Designing a minibinder for a 2'-5' RNA ligase family protein

The target is a 2'-5' RNA ligase family protein from Paenibacillaceae.

Target sequence: MYGVVLHFDSETNHKINNLWGELNEEGISSYANEIENRKPHLTIADYSDLEESSFKNRFCEYYDSTPRLCLTFSMLGTFIKSGALFLSPNPTMELLELHFNHHHHFKEYNVFSNSTYNPEKWIPHCTIANRLSDQRLLEALQYSTKRLERIQAEVQEISLIKLQYKDNKRVVETILSKELT

Starting binder sequence: MERLSPDRERFFKLVFRAMVRIAAQLKEYLGGNMSFFDDDFENLFLEIESKDDLTIEQVRELLDKFDEIVERFNR

In silico complex, binder last:
């Protein structure tokens, strides 16, 4: 399984990693530890399968001169049925266009794409916790509300990642990364 | 004055609608009445739905209104 993800500036990553760690220490959520090498991110697409060679070449060419963009995370949100807590970015023209244009340019790969990340269903989010019980979700929300202030993030990198199993553990592998300008 | 394509306009409206629902979810999860919390977002949602043939500038203005509403709640 592959993802196309946005990564943030180091200060934003630090804040999110700290929250992940604090939730783990409190016994509320182990989200960051469920998958090795998990980094703070915002997913714009995922694919159940890909021909890596052709996709990587198109990815490199397409994102070669993409400008950085700013995101403001001012809100927490929940996906109640999945037990998820997330940072919700304020929508911007630049973020919405990045997502729309990605799916337009890579439309031939959409046969493998998860419909949740398609333009008609996408809800932009940065996950704090997932698959929590109702009680743990409330605890995670209460904790996160106390610990987080508004985050002014800069998206500095777009990556193609792959979820793999190594030694009976799930691991995130970065297949390709483009630094934005 | 550039008009969005129909596909882009539909996409932006769907994302705005989703963002309004996310903003309201906390009240529903806590079992509260959402009418007061929804006024600012409900008015923005109705404004978005009332417009056709949006321009890029009009979408930026609507996004700015979203930011203004969120800023007021964060004060």
């Amino acid at each position: 399984m592959y993802g196309v993800v946005l990564h943030f500036d180091s200060e934003t990553n630090h804040k999110i990693n700290n929250l992940w760690g604090e939730l783990n220490e409190e016994g509320i959520s182990s989200y960051a530890n469920e998958i090795e090498n998990r980094k703070p991110h915002l997913t714009i697409a995922d694919y159940s399968d890909l021909e890596e060679s052709s996709f990587k070449n198109r990815f490199c060419e397409y994102y070669d001169s993409t400008p950085r963009l700013c995101l403001t995370f001012s809100m927490l949100g929940t996906f109640i049925k999945s037990g998820a807590l997330f940072l919700s970015p304020n929508p911007t023209m630049e973020l919405l266009e990045l997502h729309f244009n990605h799916h337009h340019h890579f439309k031939e790969y959409n046969v493998f794409s998860n419909s949740t990340y398609n333009p008609e269903k996408w809800i932009p989010h940065c996950t704090i916790a997932n698959r929590l019980s109702d009680q743990r979700l409330l605890e995670a929300l209460q904790y996160s509300t106390k610990r987080l202030e508004r985050i002014q993030a800069e998206v500095q990198e777009i990556s193609l990642i792959k979820l793999q199993y190594k030694d009976n553990k799930r691991v995130v592998e970065t297949i390709l990364s483009k630094e934005l300008t | 004055m550039e008009r969005l394509s129909p596909d882009r306009e539909r996409f932006f409206k769907l994302v705005f609608r989703a963002m309004v629902r996310i903003a309201a979810q906390l009240k529903e999860y806590l079992g509260g009445n959402m009418s007061f919390f929804d006024d600012d977002f409900e008015n923005l949602f109705l404004e978005i739905e009332s417009k056709d043939d949006l321009t890029i500038e009009q979408v930026r203005e609507l996004l700015d209104k979203f930011d203004e509403i969120v800023e007021r709640f964060n004060r």

Every structure and binding outcome described here is a computational prediction, and none comes from an assay.

1. Is the D7H variant predicted to bind less well than the starting design, our first reference? Yes, less well. Asp7, in the binder's first helix, rests against the target's Phe100. With histidine, a bulkier and usually uncharged ring, no reliable complex emerges, so the contacts cannot explain the loss. The reference stays.

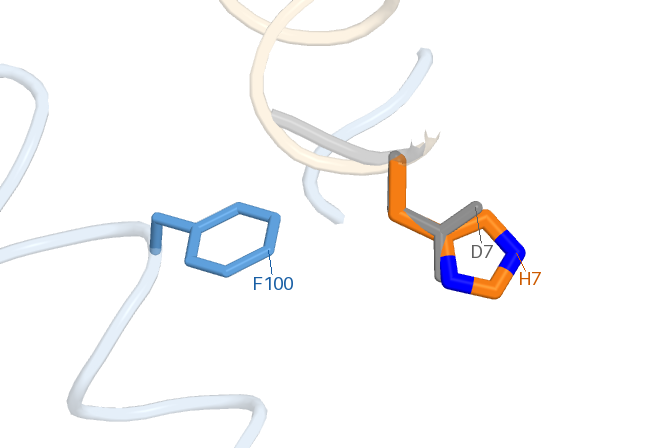
D7H beside the target's Phe100, with the old side chain gray, the new one orange and target residues blue, as in every close-up. Each close-up shows one of several predicted models, with close polar atoms joined by dashes; a bond that most other predictions lack is treated as absent in the text.

2. If R10P and L63A are made together, is the predicted binding stronger or weaker? Much weaker. The binder's Arg10 forms a salt bridge with the target's Glu120, while Leu63, in the third helix, lies across the target's Pro91, Thr92 and Met93. The variant has no dependable placement. Proline may disrupt the first helix and alanine may leave a gap, but their effects cannot be separated. Neither is kept.

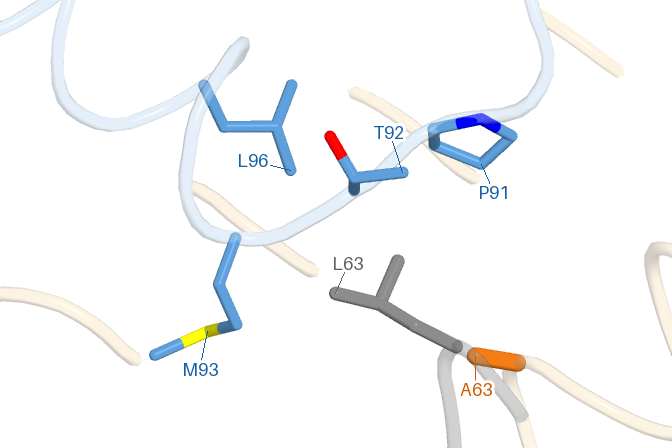
L63A with the target's Pro91, Thr92, Met93 and Leu96.

3. True or false: relative to the reference, M19A favors predicted binding. True. Met19, in the binder's first helix, touches the target's Pro91 and Pro124. Alanine reaches only Pro91, and the binder's Ile22 also loses touch with the target's Ile123. Since contacts are only lost, they do not explain the gain, though a small side chain may let the helix settle more comfortably. M19A joins the reference.

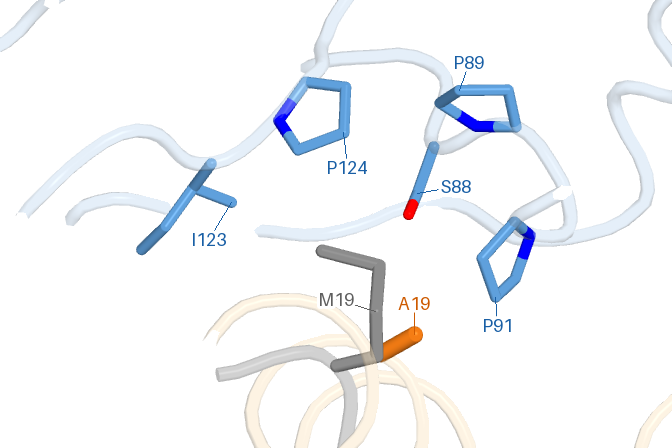
M19A among target residues including Pro91, Ile123 and Pro124.

4. After V59I, is the binder predicted to attach better than before? No, far less well. Val59, in the third helix, sits against the target's Met93. Isoleucine adds just one methylene group, yet the complex can no longer be modelled with confidence. This suggests a snug site, either against the target or within the binder's own fold. Valine stays.

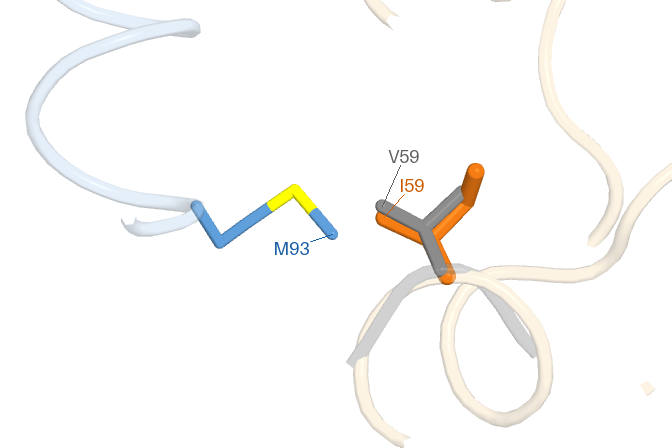
V59I next to the target's Met93.

5. Should we expect F16E to leave binding intact, or change it? The prediction is a large change for the worse. The ring of Phe16, in the first helix, meets the target's Pro91 in the reference, and the variant finds no convincing position. A carboxylate probably pays heavily for shedding water in these nonpolar surroundings. The replacement is dropped.

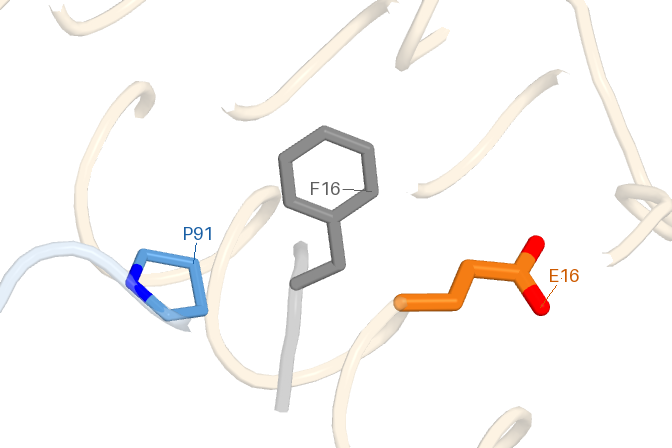
F16E near the target's Pro91, with the variant laid onto the earlier design's pose.

6. Do R8L and E71Q together reduce the predicted affinity? Yes, it seems to fall. Arg8, in the binder's first helix, lies against the target's Glu97 and Phe100, with a salt bridge to Glu97 and a hydrogen bond to Asn101. Leucine retains only Phe100. In the third helix, Gln71 still touches the target's Arg150 but lacks the salt bridge of Glu71. The binder's Phe12 also leaves the target's Met93 and Glu97. Losing polar links plausibly hurts, though neither replacement can be singled out. Both are discarded.

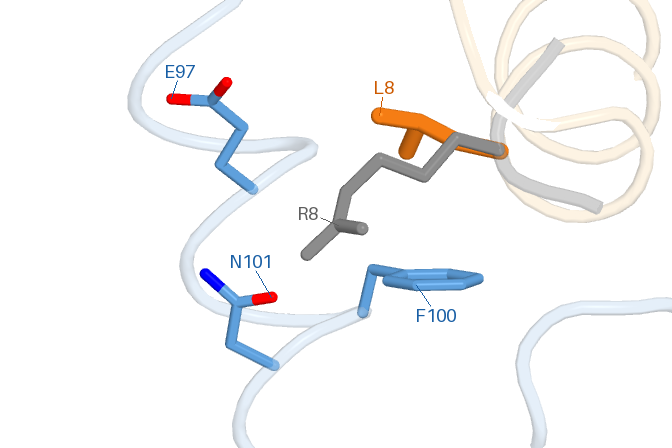
R8L with the target's Glu97, Phe100 and Asn101.

7. Would a variant with R8N and L63F be expected to bind less well than the reference? Yes, far less well. The model cannot place it reliably. Asparagine is shorter than the binder's Arg8 and cannot form its salt bridge to the target's Glu97, while phenylalanine may be too bulky where Leu63 meets the target's Pro91, Thr92 and Met93. Either could be responsible, and the reference is unchanged.

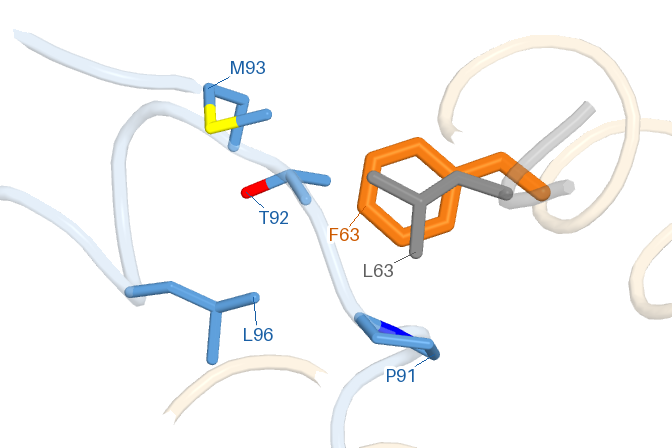
L63F facing the target's Pro91, Thr92, Met93 and Leu96.

8. If L26Y is made, would you call the result a stronger or weaker binder? Much stronger, by prediction. Leu26, late in the first helix, lies against the target's strand residues Met75 and Leu76. Tyrosine keeps both and adds a hydrogen bond to Thr145 on a target helix. The binder's Tyr29 also gains contact with Thr145, while Phe16 leaves the target's Pro91. A ring tipped with a hydroxyl seems to suit a nonpolar patch with a polar edge. L26Y is carried forward.

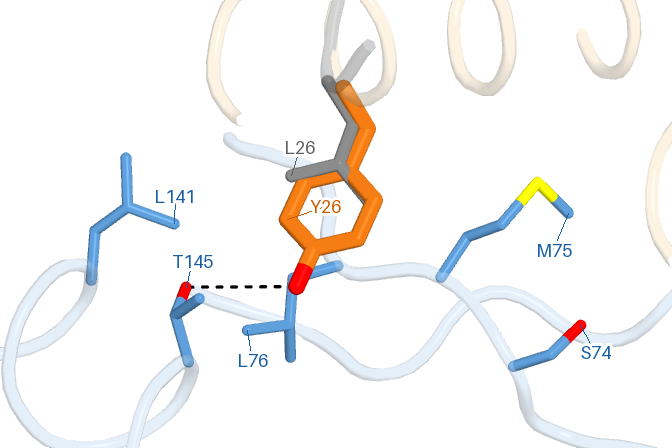
L26Y with target residues including Met75, Leu76 and Thr145.

9. True or false: R60F with F66Y favors predicted binding. False; the pair strongly disfavors it. In the binder's third helix, Arg60 leans on the target's Met93, and Phe66 fits against Met75, Asn90 and Pro91. No trustworthy complex results. The added hydroxyl at 66 might lack room or a partner, or the ring at 60 might fit poorly. Neither is adopted.

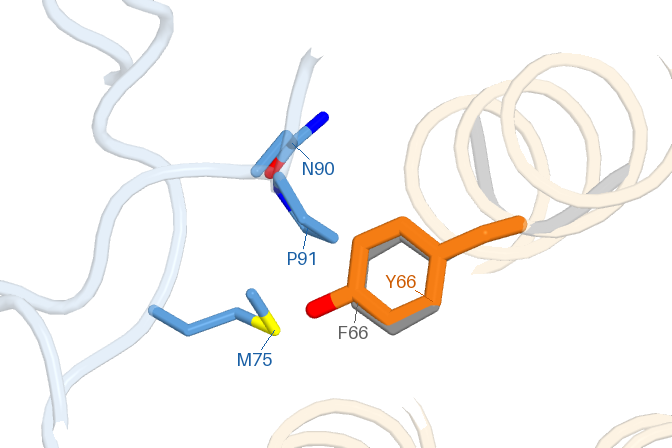
F66Y near the target's Met75, Asn90 and Pro91, with the variant laid onto the earlier design's pose.

10. After L14N, does the modelled binder attach better than before? No, about as before. Leu14, in the first helix, rests on the target's Glu120, which asparagine only grazes. Meanwhile the binder's Phe73 gains contact with the target's Met75. Leucine probably contributes little beside this charged loop residue. The reference keeps Leu14.

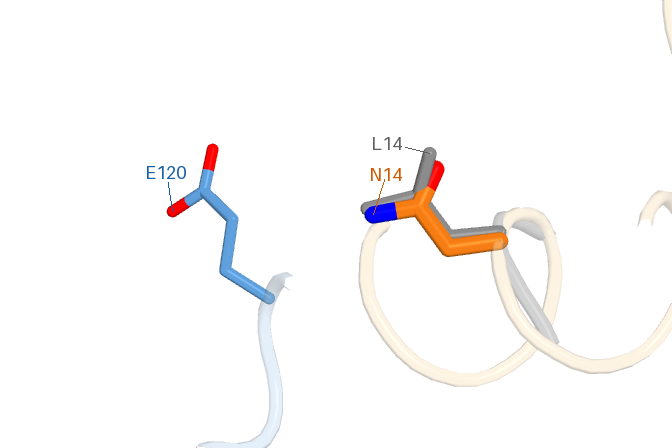
L14N beside the target's Glu120.

11. Should we expect R60Q with L63K to preserve binding, or change it? They change it greatly for the worse, the prediction says. The binder's Arg60 and Leu63 both touch the target's Met93, with Leu63 also covering Pro91 and Thr92, and the variant has no credible bound arrangement. Burying lysine's charge there could be costly. However, each replacement of Leu63 so far has come with a second change, so its importance is only inferred. Both are rejected.

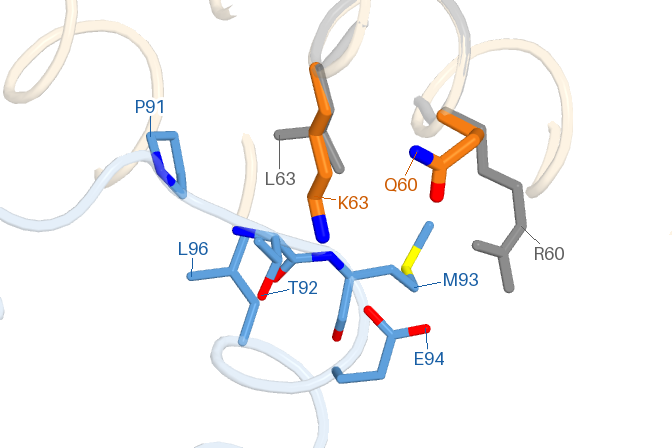
L63K and R60Q near target residues including Pro91, Thr92 and Met93, with the variant laid onto the earlier design's pose.

12. Do F11Q and L14N together reduce the predicted affinity? No, it seems to rise. Phe11, in the first helix, nestles among the target's Leu96, His99, Phe100, Pro119 and Trp122. Glutamine still touches Leu96, Phe100 and Pro119, and forms hydrogen bonds to His99 and the Leu96 backbone. Where the binder's Leu14 touches only the target's Glu120, Asn14 also meets Lys121 and hydrogen-bonds to the backbone of Pro119 and Trp122.

Elsewhere, the binder's Ile22 and Val70 gain the target's Met75 and Ser74, respectively, and Arg8 loses its salt bridge to the target's Glu97. Because L14N alone makes little difference in step 10, the gain appears to need F11Q, by itself or in partnership. Perhaps removing the ring lets both amides reach the target's backbone. Both enter the reference.

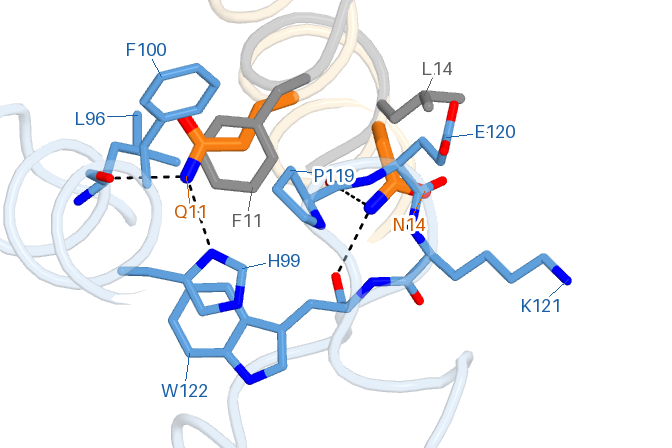
F11Q and L14N among target residues including Leu96, His99, Pro119 and Trp122.

13. Is the Y29F variant predicted to bind less well than the reference? No, about as well. At the far end of the first helix, either ring lies against the target's Leu141, Gln142 and Thr145. The hydroxyl therefore seems dispensable here. Tyr29 is retained.

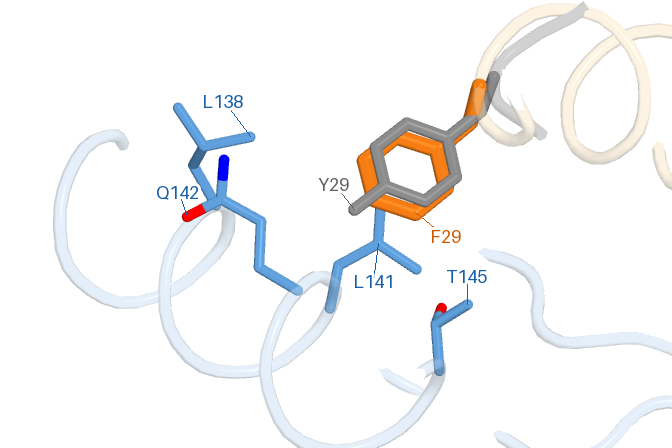
Y29F with the target's Leu138, Leu141, Gln142 and Thr145.

14. If A18N is made, is the predicted binding stronger or weaker? Neither; it is comparable. Both side chains, midway along the first helix, touch the target's Ile123, and the amide adds no hydrogen bond to the target. The contacts that the binder's Ile22 and Val70 gain in step 12 disappear, apparently at little cost. Ala18 stays.

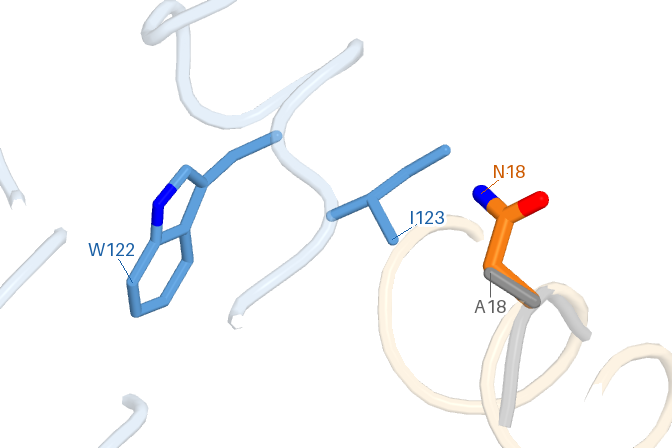
A18N beside the target's Trp122 and Ile123.

15. True or false: N14Q favors predicted binding. False; it is essentially unaffected. Like the binder's Asn14, glutamine touches the target's Glu120 and Lys121 and hydrogen-bonds to the Trp122 backbone, but it trades the backbone bond with Pro119 for one with Lys121. This loop seems to accept either length of amide. Asn14 remains.

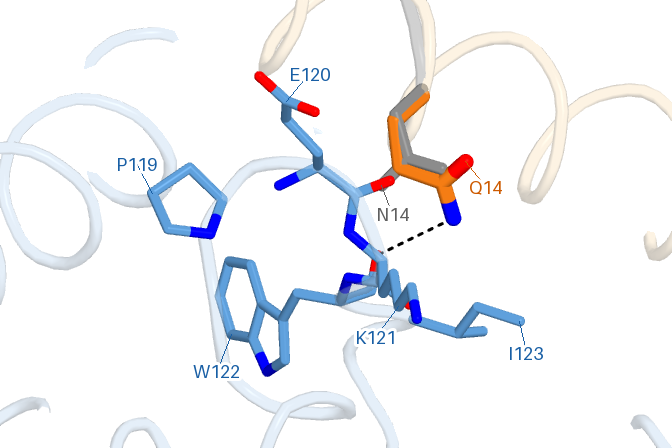
N14Q along the target's loop from Pro119 to Ile123.

16. After F12M, is the binder predicted to attach better than before? No, less well. Phe12, in the first helix, now only brushes the target's Leu96, whereas methionine contacts both Leu96 and Met93. The binder's Arg8 regains its salt bridge and Val15 reaches the target's Trp122. However, the binder's Gln11 loses its hydrogen bond to the target's His99, while Asn14 and Ile22 leave the target's Lys121 and Met75, respectively. The ring may help position the helix for these interactions. Phe12 is kept.

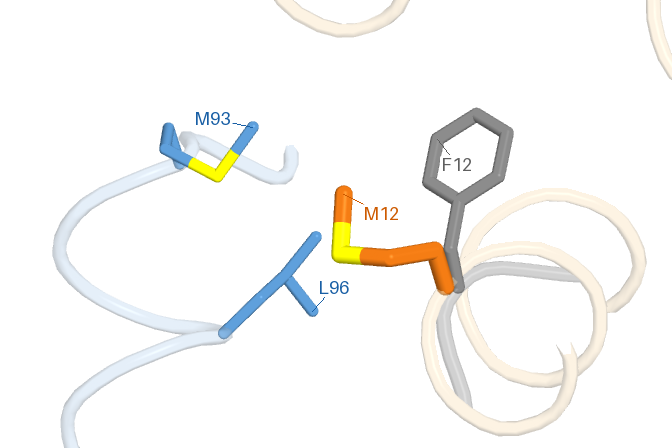
F12M with the target's Met93 and Leu96.

17. Should we expect Q11L with L30P to leave binding intact, or change it? The computed change is for the worse. Leucine at binder position 11 still touches the target's Leu96, Phe100 and Pro119 but cannot make glutamine's hydrogen bonds. At the helix's far end, Leu30 skims the target's Thr145, while proline makes no lasting contact. The binder's Arg8 salt bridge returns, and Val15 and Phe16 gain contacts, but Tyr26 and Val70 lose the target's Met75 and Ser74, respectively. Lost hydrogen bonds, a distorted helix or both could explain the decline. Neither replacement is kept.

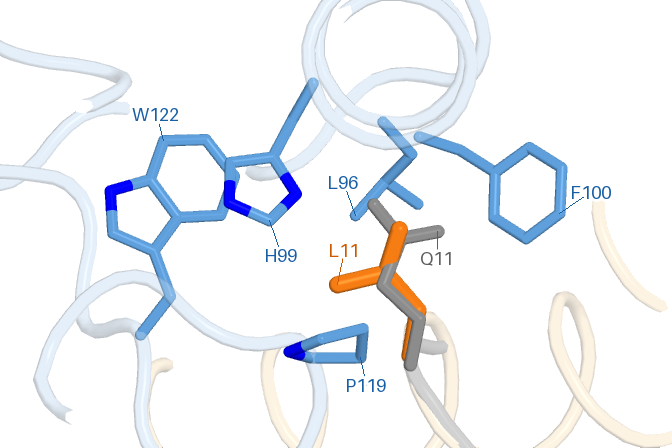
Q11L among the target's Leu96, His99, Phe100, Pro119 and Trp122.

The best design is the reference from step 12, carrying F11Q, L14N, M19A and L26Y. Its interface is modelled with confidence, and it is predicted to bind far better than the starting design.

Final binder sequence: MERLSPDRERQFKNVFRAAVRIAAQYKEYLGGNMSFFDDDFENLFLEIESKDDLTIEQVRELLDKFDEIVERFNR

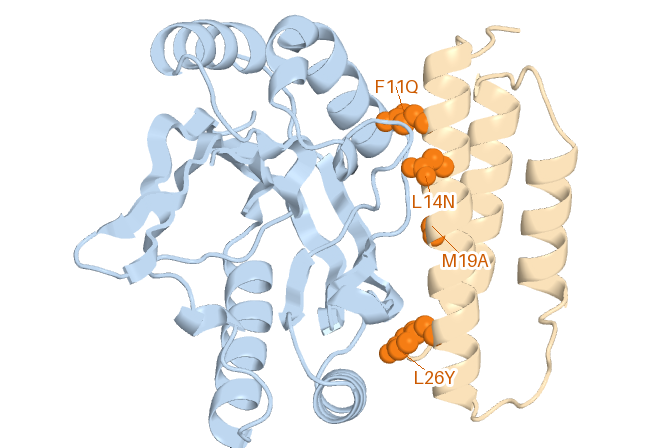
The whole final complex, with the target pale blue, the binder pale orange and the side chains that differ from the start as orange spheres.

Along the binder's first helix, the predictions favor paired amides: glutamine at 11 facing the target's Leu96 and His99, and asparagine or glutamine at 14 facing the loop from Pro119 to Trp122. They favor alanine at 19 against the target's Pro91, and either tyrosine or phenylalanine at 29. Tyrosine at 26, over the target's Met75 and Leu76, brings the largest predicted gain, although its hydrogen bond to Thr145 does not appear in the final model.

On the third helix, the predictions favor keeping Val59, Arg60, Leu63 and Phe66 around the target's stretch from Asn90 to Met93, and Glu71 opposite the target's Arg150. Of these, only Val59 is tested alone, and the case for keeping the first helix's Arg8 likewise rests on paired replacements. Changes to avoid are histidine at 7, methionine at 12, glutamate at 16, extra bulk at 59 and, more tentatively, proline in the first helix.